The target is a UspA domain-containing protein from Gleimia.

Target sequence: MAIVMSFHGNEESVMALRMAVQTAEVKNTSLEVLVAARNDFKDSKTESDALETLWNELENVKVPFRVSNAPVGVSVAESVLELAREVQAEMIVLGLRQGGSRITDLGVNASRILLDAPCPVLTTTQFGLF

Starting minibinder sequence: MYKITGYKLLKTDDFAFLPVSFIDEDGDKQKLSVILRDNGELDIVVDSPGKEYSKEQIKEILEEAKEKVKGDPKAKEVIEEILKLLN

Predicted structure:
């Protein structure tokens, strides 16, 4: 069984990645990291910085992990949900953007994941569990 | 000319990400990052404010990196593919 999360290089997805790693290690399960499609990054430097951040977070991880890239032209939600079904995910870790006391960026993808997930969803923000 | 101080490789089924740390001709620490896509496309980033690197300089940095990674067959293979694509 696996923990699934998507990584976009932003603050909330960095926190989500850390929580996903911690959760996978506590449960002694594998980790599936889905990197955003290349066209979802502003430019090559932003993507490169994100990938370096990702690798720094993963280089000392104690559980099996796999990194894959979301296909261009497929929504984040569809990509996450399909991966979760494919690997029979036990949990999805979802990063949400928080401003003050409220979530500021609950968009179509986050809403669809929360509604359609085949497994429990653990939500985080850039400040931690939400 | 370029002194390679380190490298990392993140290789997946979809891409290879190769950041290479080096010291340039002025003695400044720099980083060359390459993303090699599974369709053969390259994205190359040199994080050097105020400096630009030519294709020939990038190839030189990668040739030096190839010598550094002699004991790492996966990294060597990725560098060779990048150099082939730059020609």
């Amino acid at each position: 069984m696996a923990i699934v999360m998507s990584f976009h290089g932003n603050e909330e997805s960095v926190m989500a990645l850390r929580m996903a790693v911690q959760t996978a290690e506590v449960k002694n399960t594998s980790l599936e990291v889905l990197v955003a499609a290349r066209n979802d990054f502003k430019d090559s430097k932003t993507e490169s910085d994100a990938l370096e951040t990702l690798w720094n977070e993963l280089e000392n991880v104690k559980v099996p992990f796999r990194v894959s890239n979301a296909p261009v032209g497929v929504s984040v939600a569809e990509s996450v949900l399909e991966l979760a079904r494919e690997v029979q995910a036990e949990m999805i870790v979802l990063g949400l953007r928080q401003g003050g006391s409220r979530i500021t960026d609950l968009g179509v993808n986050a809403s669809r994941i929360l509604l359609d997930a085949p497994c429990p969803v653990l939500t985080t923000t850039q400040f931690g569990l939400f | 000319m370029y002194k390679i101080t380190g490298y990392k490789l993140l290789k997946t089924d979809d891409f290879a990400f190769l950041p290479v740390s080096f010291i340039d001709e002025d003695g400044d620490k720099q980083k060359l990052s390459v993303i090699l896509r599974d369709n053969g496309e390259l994205d190359i980033v040199v994080d050097s404010p105020g400096k630009e690197y030519s294709k020939e300089q990038i190839k030189e940095i990668l040739e030096e990196a190839k010598e550094k990674v002699k004991g790492d067959p996966k990294a060597k293979e990725v560098i060779e593919e990048i150099l082939k694509l730059l020609n």

All structures and outcomes described here are computational predictions, and none has been tested in the laboratory.

## Step 1: Phe17

With tyrosine in place of the binder's Phe17, the design was predicted to bind more weakly. The phenylalanine, on the second strand, lay against Ser48, Leu51 and Glu52 of a target helix. Tyrosine kept all three contacts and added a hydrogen bond to the backbone of Ser48, so the contacts alone did not explain the loss. Possibly the new bond did not repay the cost of taking a hydroxyl group out of water. The starting design remained the template.

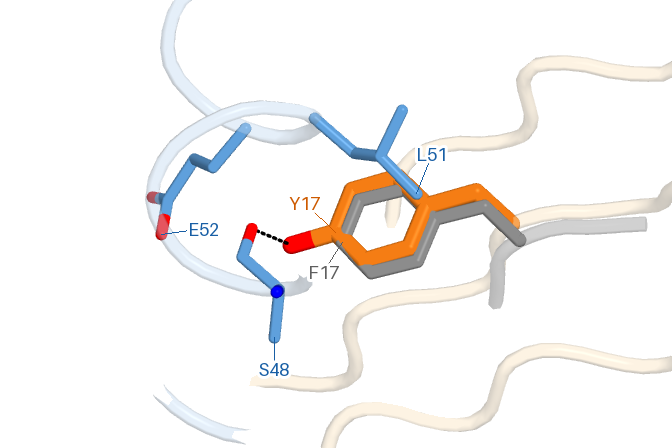
Tyrosine in place of Phe17 beside the target's Ser48, Leu51 and Glu52, with the old side chain in gray, the new one in orange and target residues in blue. The close-ups each come from a single predicted structure, whose polar contacts are dashed; the discussion ignores those that don't recur across predictions.

## Step 2: Asp43

Histidine in place of Asp43, on the binder's fourth strand, was predicted to destabilize the complex substantially. The aspartate made a hydrogen bond to the target's Ser44 but sat close to the like charge of its Glu47. Histidine kept the bond and removed that apparent conflict, which left the result without a clear cause. The ring may have been too bulky, or the negative charge may have been useful near the target's Arg38. The mutation was dropped.

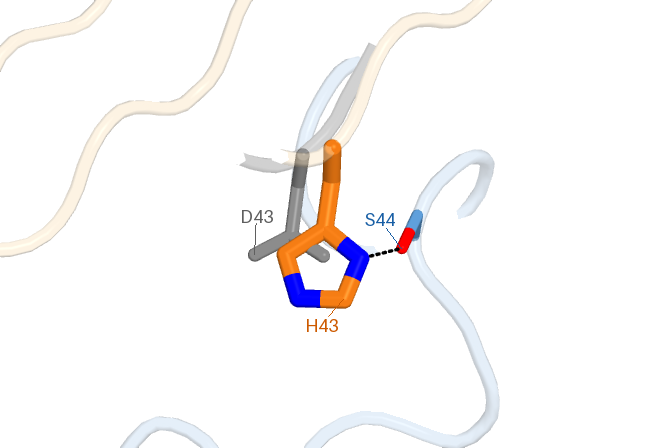
Histidine in place of Asp43, with the target's Ser44.

## Step 3: Val45

Glutamate in place of the binder's Val45 underperformed by a wide margin in silico. Valine, also on the fourth strand, rested against the target's Ser44 and Lys45. Glutamate touched both and gained a hydrogen bond to Ser44, but it formed no salt bridge with the lysine, and the binder's Ser33 lost its hydrogen bond to the target's Ser48. A compact, branched side chain that suits a strand probably fitted better than a long one with an unpaired charge. Valine stayed.

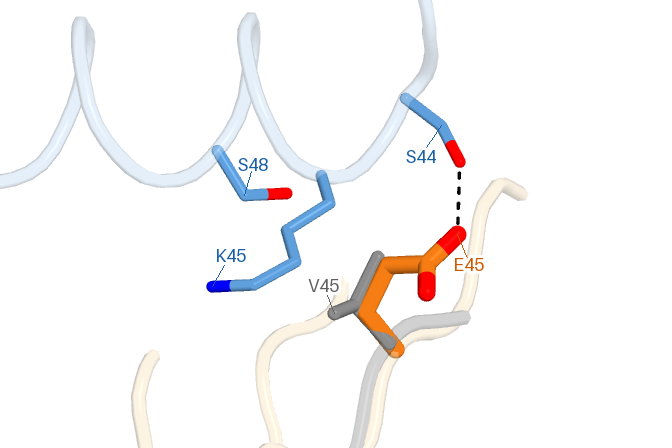
Glutamate in place of Val45, with the target's Ser44, Lys45 and Ser48.

## Step 4: Gln30 and Asp38

Alanine in place of Gln30, together with lysine in place of Asp38, gave a binder predicted to bind more tightly. Position 30 lay on the third strand and position 38 in a loop, and neither had a lasting contact with the target before or after. The gain therefore had no direct explanation at the interface. The shift toward positive charge may have suited a target surface rich in acidic residues, but neither mutation could be credited alone. Both passed into the new template.

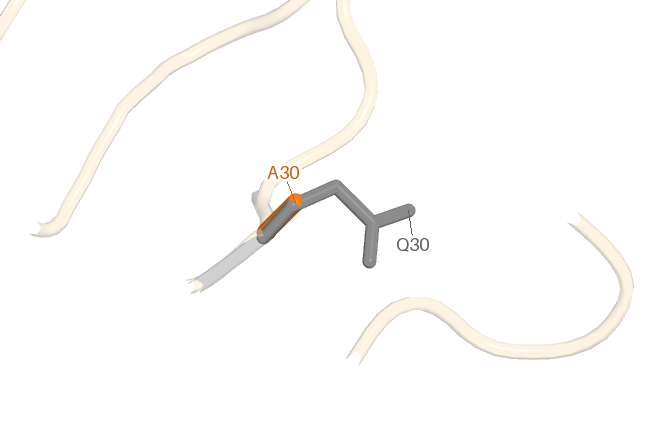
Alanine in place of Gln30, with no target residue near enough to be shown.

## Step 5: Leu10 and Asp14

The pairing of methionine in place of Leu10 and glutamate in place of Asp14 was predicted to weaken binding. On the binder's first strand, leucine had touched only the target's Trp55, whereas methionine also reached Leu51, Leu54 and Val67. In the nearby binder loop, glutamate still touched the target's Asn69 but lost the hydrogen bond that aspartate had made to its backbone. That loss may have outweighed the wider nonpolar contact, although the two effects could not be separated. Neither mutation was kept.

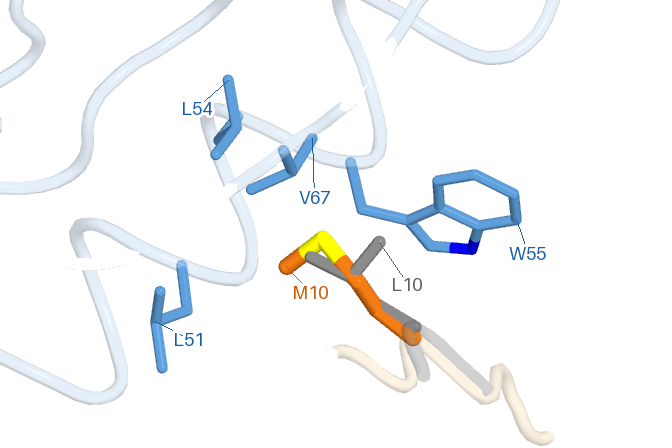
Methionine in place of Leu10, with the target's Leu51, Leu54, Trp55 and Val67.

## Step 6: Lys8

Glutamate in place of the binder's Lys8 was predicted to bind much more weakly. From the first strand, lysine had lain against the target's Trp55, hydrogen-bonded to Asn56 and formed a salt bridge with Glu59. Glutamate retained only the Trp55 contact, while the backbone of the binder's Leu9 gained a hydrogen bond to that tryptophan. Bringing a negative charge toward the target's Glu59 was a likely cause of the loss. The template was unchanged.

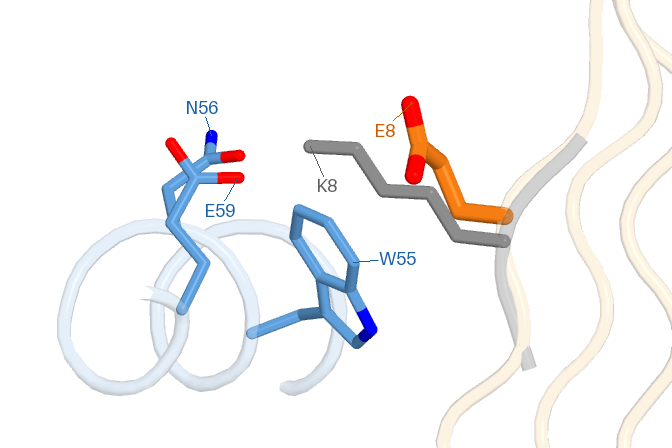
Glutamate in place of Lys8, with the target's Trp55, Asn56 and Glu59.

## Step 7: Lys8

Histidine in place of the same Lys8 outperformed the template in silico. Like glutamate, it kept the contact with the target's Trp55, gave up the bonds to Asn56 and Glu59, and was accompanied by the backbone hydrogen bond from the binder's Leu9 to Trp55. The binder's Leu10 also came to rest against the target's Leu54.

The salt bridge thus appeared dispensable, and the contrast with glutamate pointed to the nature of the side chain. A mostly neutral aromatic ring can lie against tryptophan without repelling nearby acids. His8 was carried forward.

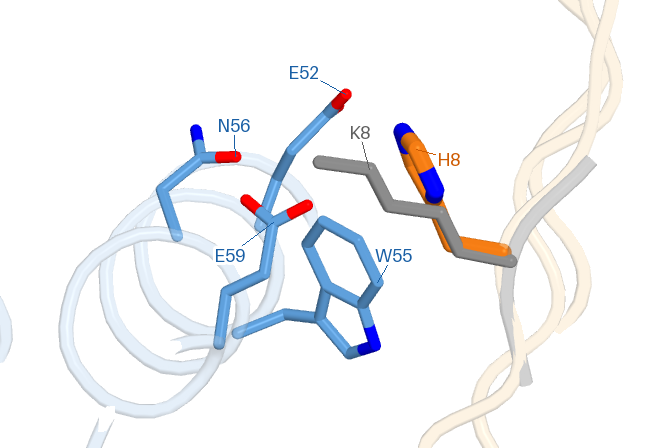
Histidine in place of Lys8, with the target's Glu52, Trp55, Asn56 and Glu59.

## Step 8: Phe15 and Glu41

Tyrosine in place of Phe15, combined with arginine in place of Glu41, was predicted to destabilize the complex severely. On the binder's second strand, tyrosine preserved the contacts with the target's Leu51 and Asn69. Both it and the binder's Thr12 gained hydrogen bonds to Asn69, but Asp14 lost its bond to that residue's backbone.

On the fourth strand, Glu41 had formed a salt bridge with the target's Arg38, and arginine found no stable partner. The bridge from the binder's Asp43 to Arg38 disappeared too. Either the charge reversal or the rearrangement around Asn69 could have been responsible, and both mutations were discarded.

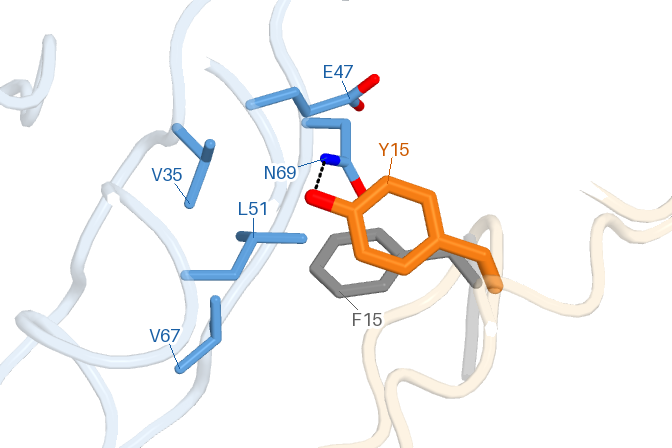
Tyrosine in place of Phe15, with the target's Val35, Glu47, Leu51, Val67 and Asn69.

## Step 9: Leu10

Weaker binding was predicted for lysine in place of the binder's Leu10. The side chain traded leucine's contact with the target's Leu54 for one with Trp55. The binder's His8 and Leu9 both lost their hold on Trp55, although its Thr12 now touched that residue and its Asp43 bonded to the target's Ser44. A charged side chain was probably a poor match for this nonpolar patch, and it seemed to unsettle its neighbors on the strand. Leucine was retained.

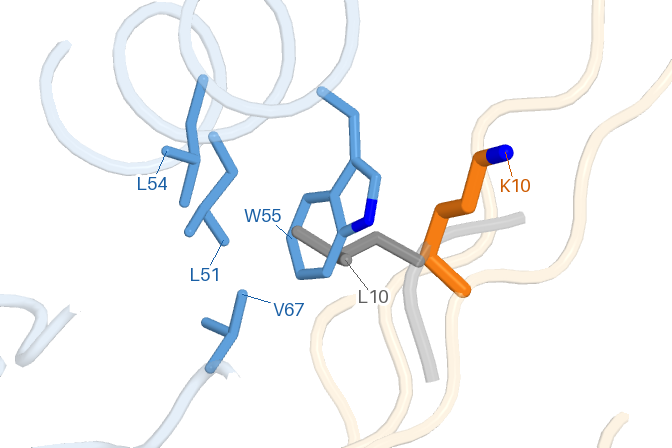
Lysine in place of Leu10, with the target's Leu51, Leu54, Trp55 and Val67.

## Step 10: Phe15 and Ala16

A binder with tyrosine in place of Phe15 and serine in place of Ala16 greatly underperformed the template in silico. Position 16, on the second strand, had no persistent target contact with either side chain. Tyrosine again kept the contacts with the target's Leu51 and Asn69, and again it and the binder's Thr12 bonded to Asn69 while Asp14 lost its bond to the Asn69 backbone. New contacts from the binder's Leu10 to Trp55 and from its Asp13 to Ser68 did not compensate.

The same rearrangement in two different pairs cast suspicion on the tyrosine hydroxyl, though tyrosine was never tried alone at this position. The template stood.

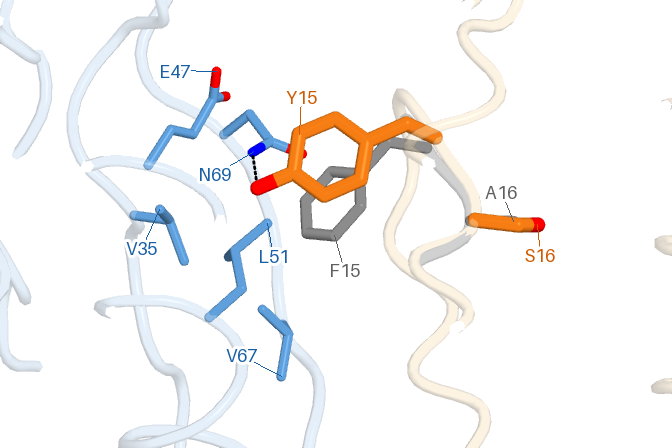
Tyrosine in place of Phe15 and serine in place of Ala16, with the target's Val35, Glu47, Leu51, Val67 and Asn69.

## Step 11: Leu10 and Asp14

Phenylalanine in place of Leu10, with glycine in place of Asp14, was predicted to bind far more weakly. The ring kept the contact with the target's Leu54 and extended to Trp55 and Val67, but the binder's Leu9 lost its backbone hydrogen bond to Trp55. Glycine only grazed the target's Asn69, without aspartate's hydrogen bond. Crowding by the ring, a looser loop, or both may have been at work. As in step 5, broader contact at position 10 did not offset the other changes, and the pair was set aside.

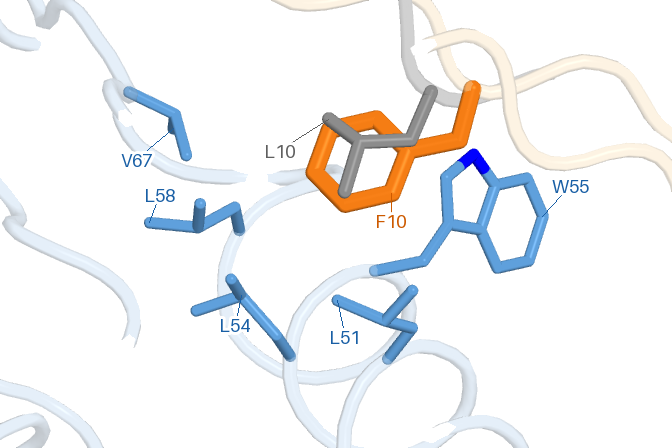
Phenylalanine in place of Leu10, with the target's Leu51, Leu54, Trp55, Leu58 and Val67.

## Step 12: Leu9 and Thr12

Phenylalanine in place of Leu9 and lysine in place of Thr12 were together predicted to destabilize the complex greatly. In the template, Leu9 on the first strand bonded to the target's Trp55 through its backbone, and Thr12 in the following loop lay against the target's Val67. The variant could not be placed reliably on the target, so its contacts were unknown. The larger ring may have disturbed the strand, or lysine may have been ill suited to a nonpolar neighbor. Neither was adopted.

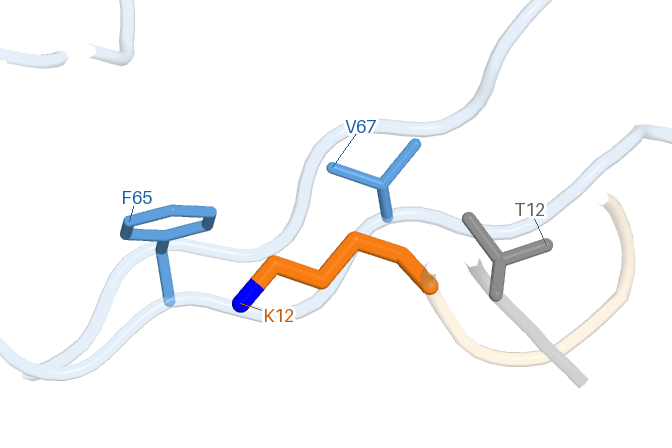
Lysine in place of Thr12, with the target's Phe65 and Val67.

## Step 13: Ile35

Much weaker binding was predicted with tyrosine in place of the binder's Ile35. Isoleucine, on the third strand, fitted against Glu47 and Leu51 of the target helix. With tyrosine, no dependable arrangement of the complex emerged. The long, rigid side chain may have been too large for the space between sheet and helix, and it was not kept.

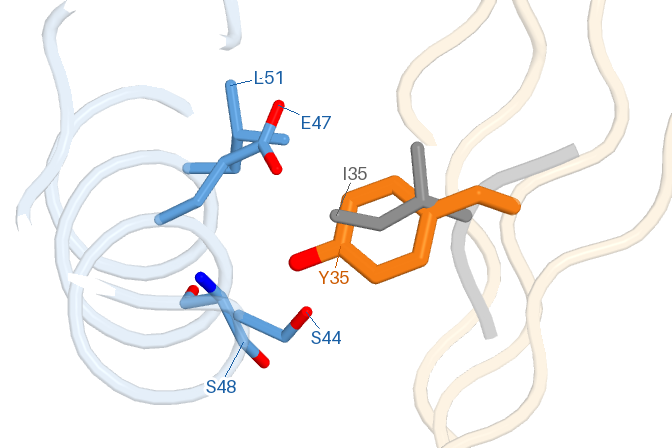
Tyrosine in place of Ile35, with the target's Ser44, Glu47, Ser48 and Leu51.

## Step 14: Asp14

Asparagine in place of the binder's Asp14 underperformed in silico. It still touched the target's Asn69 and still bonded to its backbone, so no lost contact accounted for the result. The two side chains are nearly the same size, which suggested that the carboxylate itself mattered, perhaps as a stronger hydrogen bond acceptor or as a support for the loop. That reading also fitted the pairs containing glutamate, which is longer, and glycine, which has no side chain. Aspartate remained.

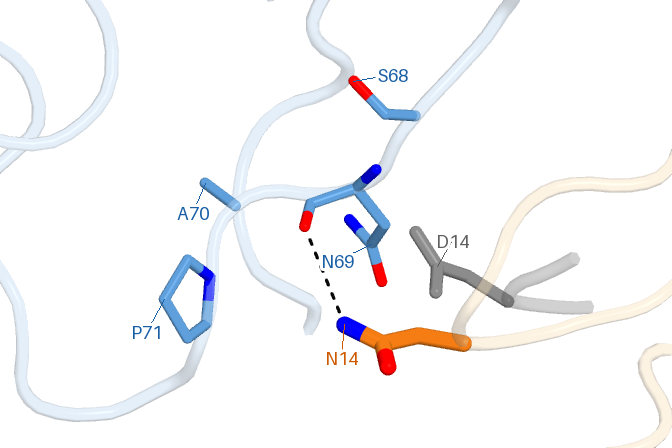
Asparagine in place of Asp14, with the target's Ser68, Asn69, Ala70 and Pro71.

## Step 15: Ile35

Leucine in place of the binder's Ile35 was predicted to bind more weakly. It touched the same target residues, Glu47 and Leu51, leaving shape as the likely difference. Isoleucine branches next to the backbone and favors strands more than leucine does. Taken with the tyrosine result, this suggested a site sensitive to both size and branching. The template kept isoleucine.

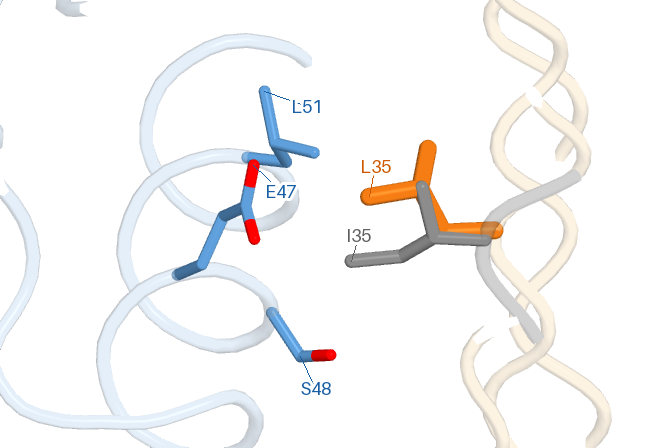
Leucine in place of Ile35, with the target's Glu47, Ser48 and Leu51.

## Step 16: Pro19

Asparagine in place of the binder's Pro19 was predicted to stabilize the complex. Proline, on the second strand, had hardly reached the target's Glu52. Asparagine settled against it, and the binder's His8 gained a hydrogen bond to the same glutamate. A polar amide plausibly suited this charged neighbor, and replacing proline also restored a backbone NH that may have regularized the strand. The mutation joined the template.

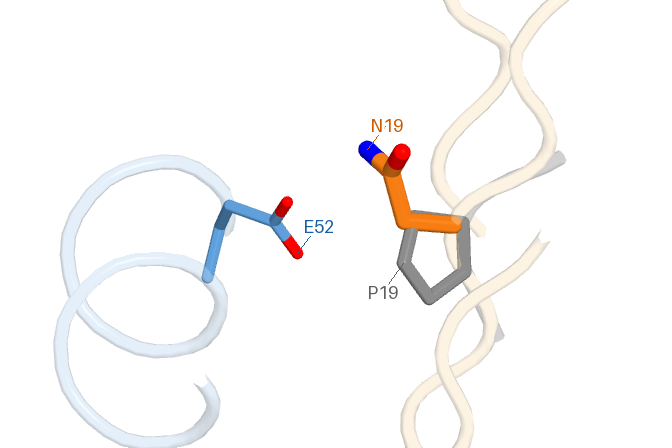
Asparagine in place of Pro19, with the target's Glu52.

## The resulting design

The best design came from step 16 and carried histidine in place of Lys8, asparagine in place of Pro19, alanine in place of Gln30 and lysine in place of Asp38. It was predicted to bind much more tightly than the starting design, and its interface was modelled with confidence.

Final sequence: MYKITGYHLLKTDDFAFLNVSFIDEDGDKAKLSVILRKNGELDIVVDSPGKEYSKEQIKEILEEAKEKVKGDPKAKEVIEEILKLLN

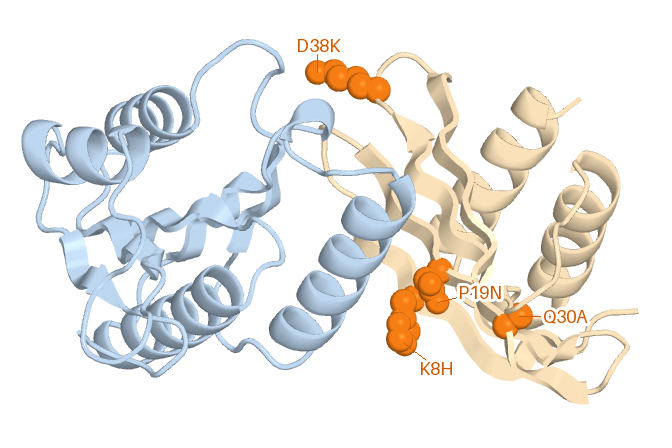
The whole final complex, with the target in pale blue, the binder in pale orange and the side chains that differ from the start as orange spheres.

## What the predictions favored

The predictions favored a binder sheet laid along the target helix from Ser44 to Trp55, with a nonpolar center. There the binder's Phe15, Phe17 and Ile35 covered the target's Leu51, its Leu10 met Leu54, and its Val45 lay against Ser44 and Lys45. Isoleucine was preferred at position 35, and plain phenyl rings at 17 and, less certainly, 15.

Near the target's Glu52 and Trp55, the favored binder residues were polar and uncharged: histidine at position 8 and asparagine at 19, supported by the backbone hydrogen bond from Leu9. At the target strand, the binder's Thr12 touched Val67, and position 14 did best as an aspartate bonded to the backbone of Asn69. At the charged end of the site, the binder's Glu41 and Asp43 paired with the target's Arg38, its Arg37 with Glu47, and its Asp47 with Lys45, although of these only Asp43 was varied alone.

The predictions disfavored glutamate at binder positions 8 and 45, lysine at 10, histidine at 43, and tyrosine at 17 and 35. Tyrosine at 15 and arginine at 41 also merited caution, though they appeared only in paired mutations. Extra hydrogen bonds or wider contact were no guarantee of tighter predicted binding, particularly when they displaced the existing bonds to the target's Trp55 or Asn69.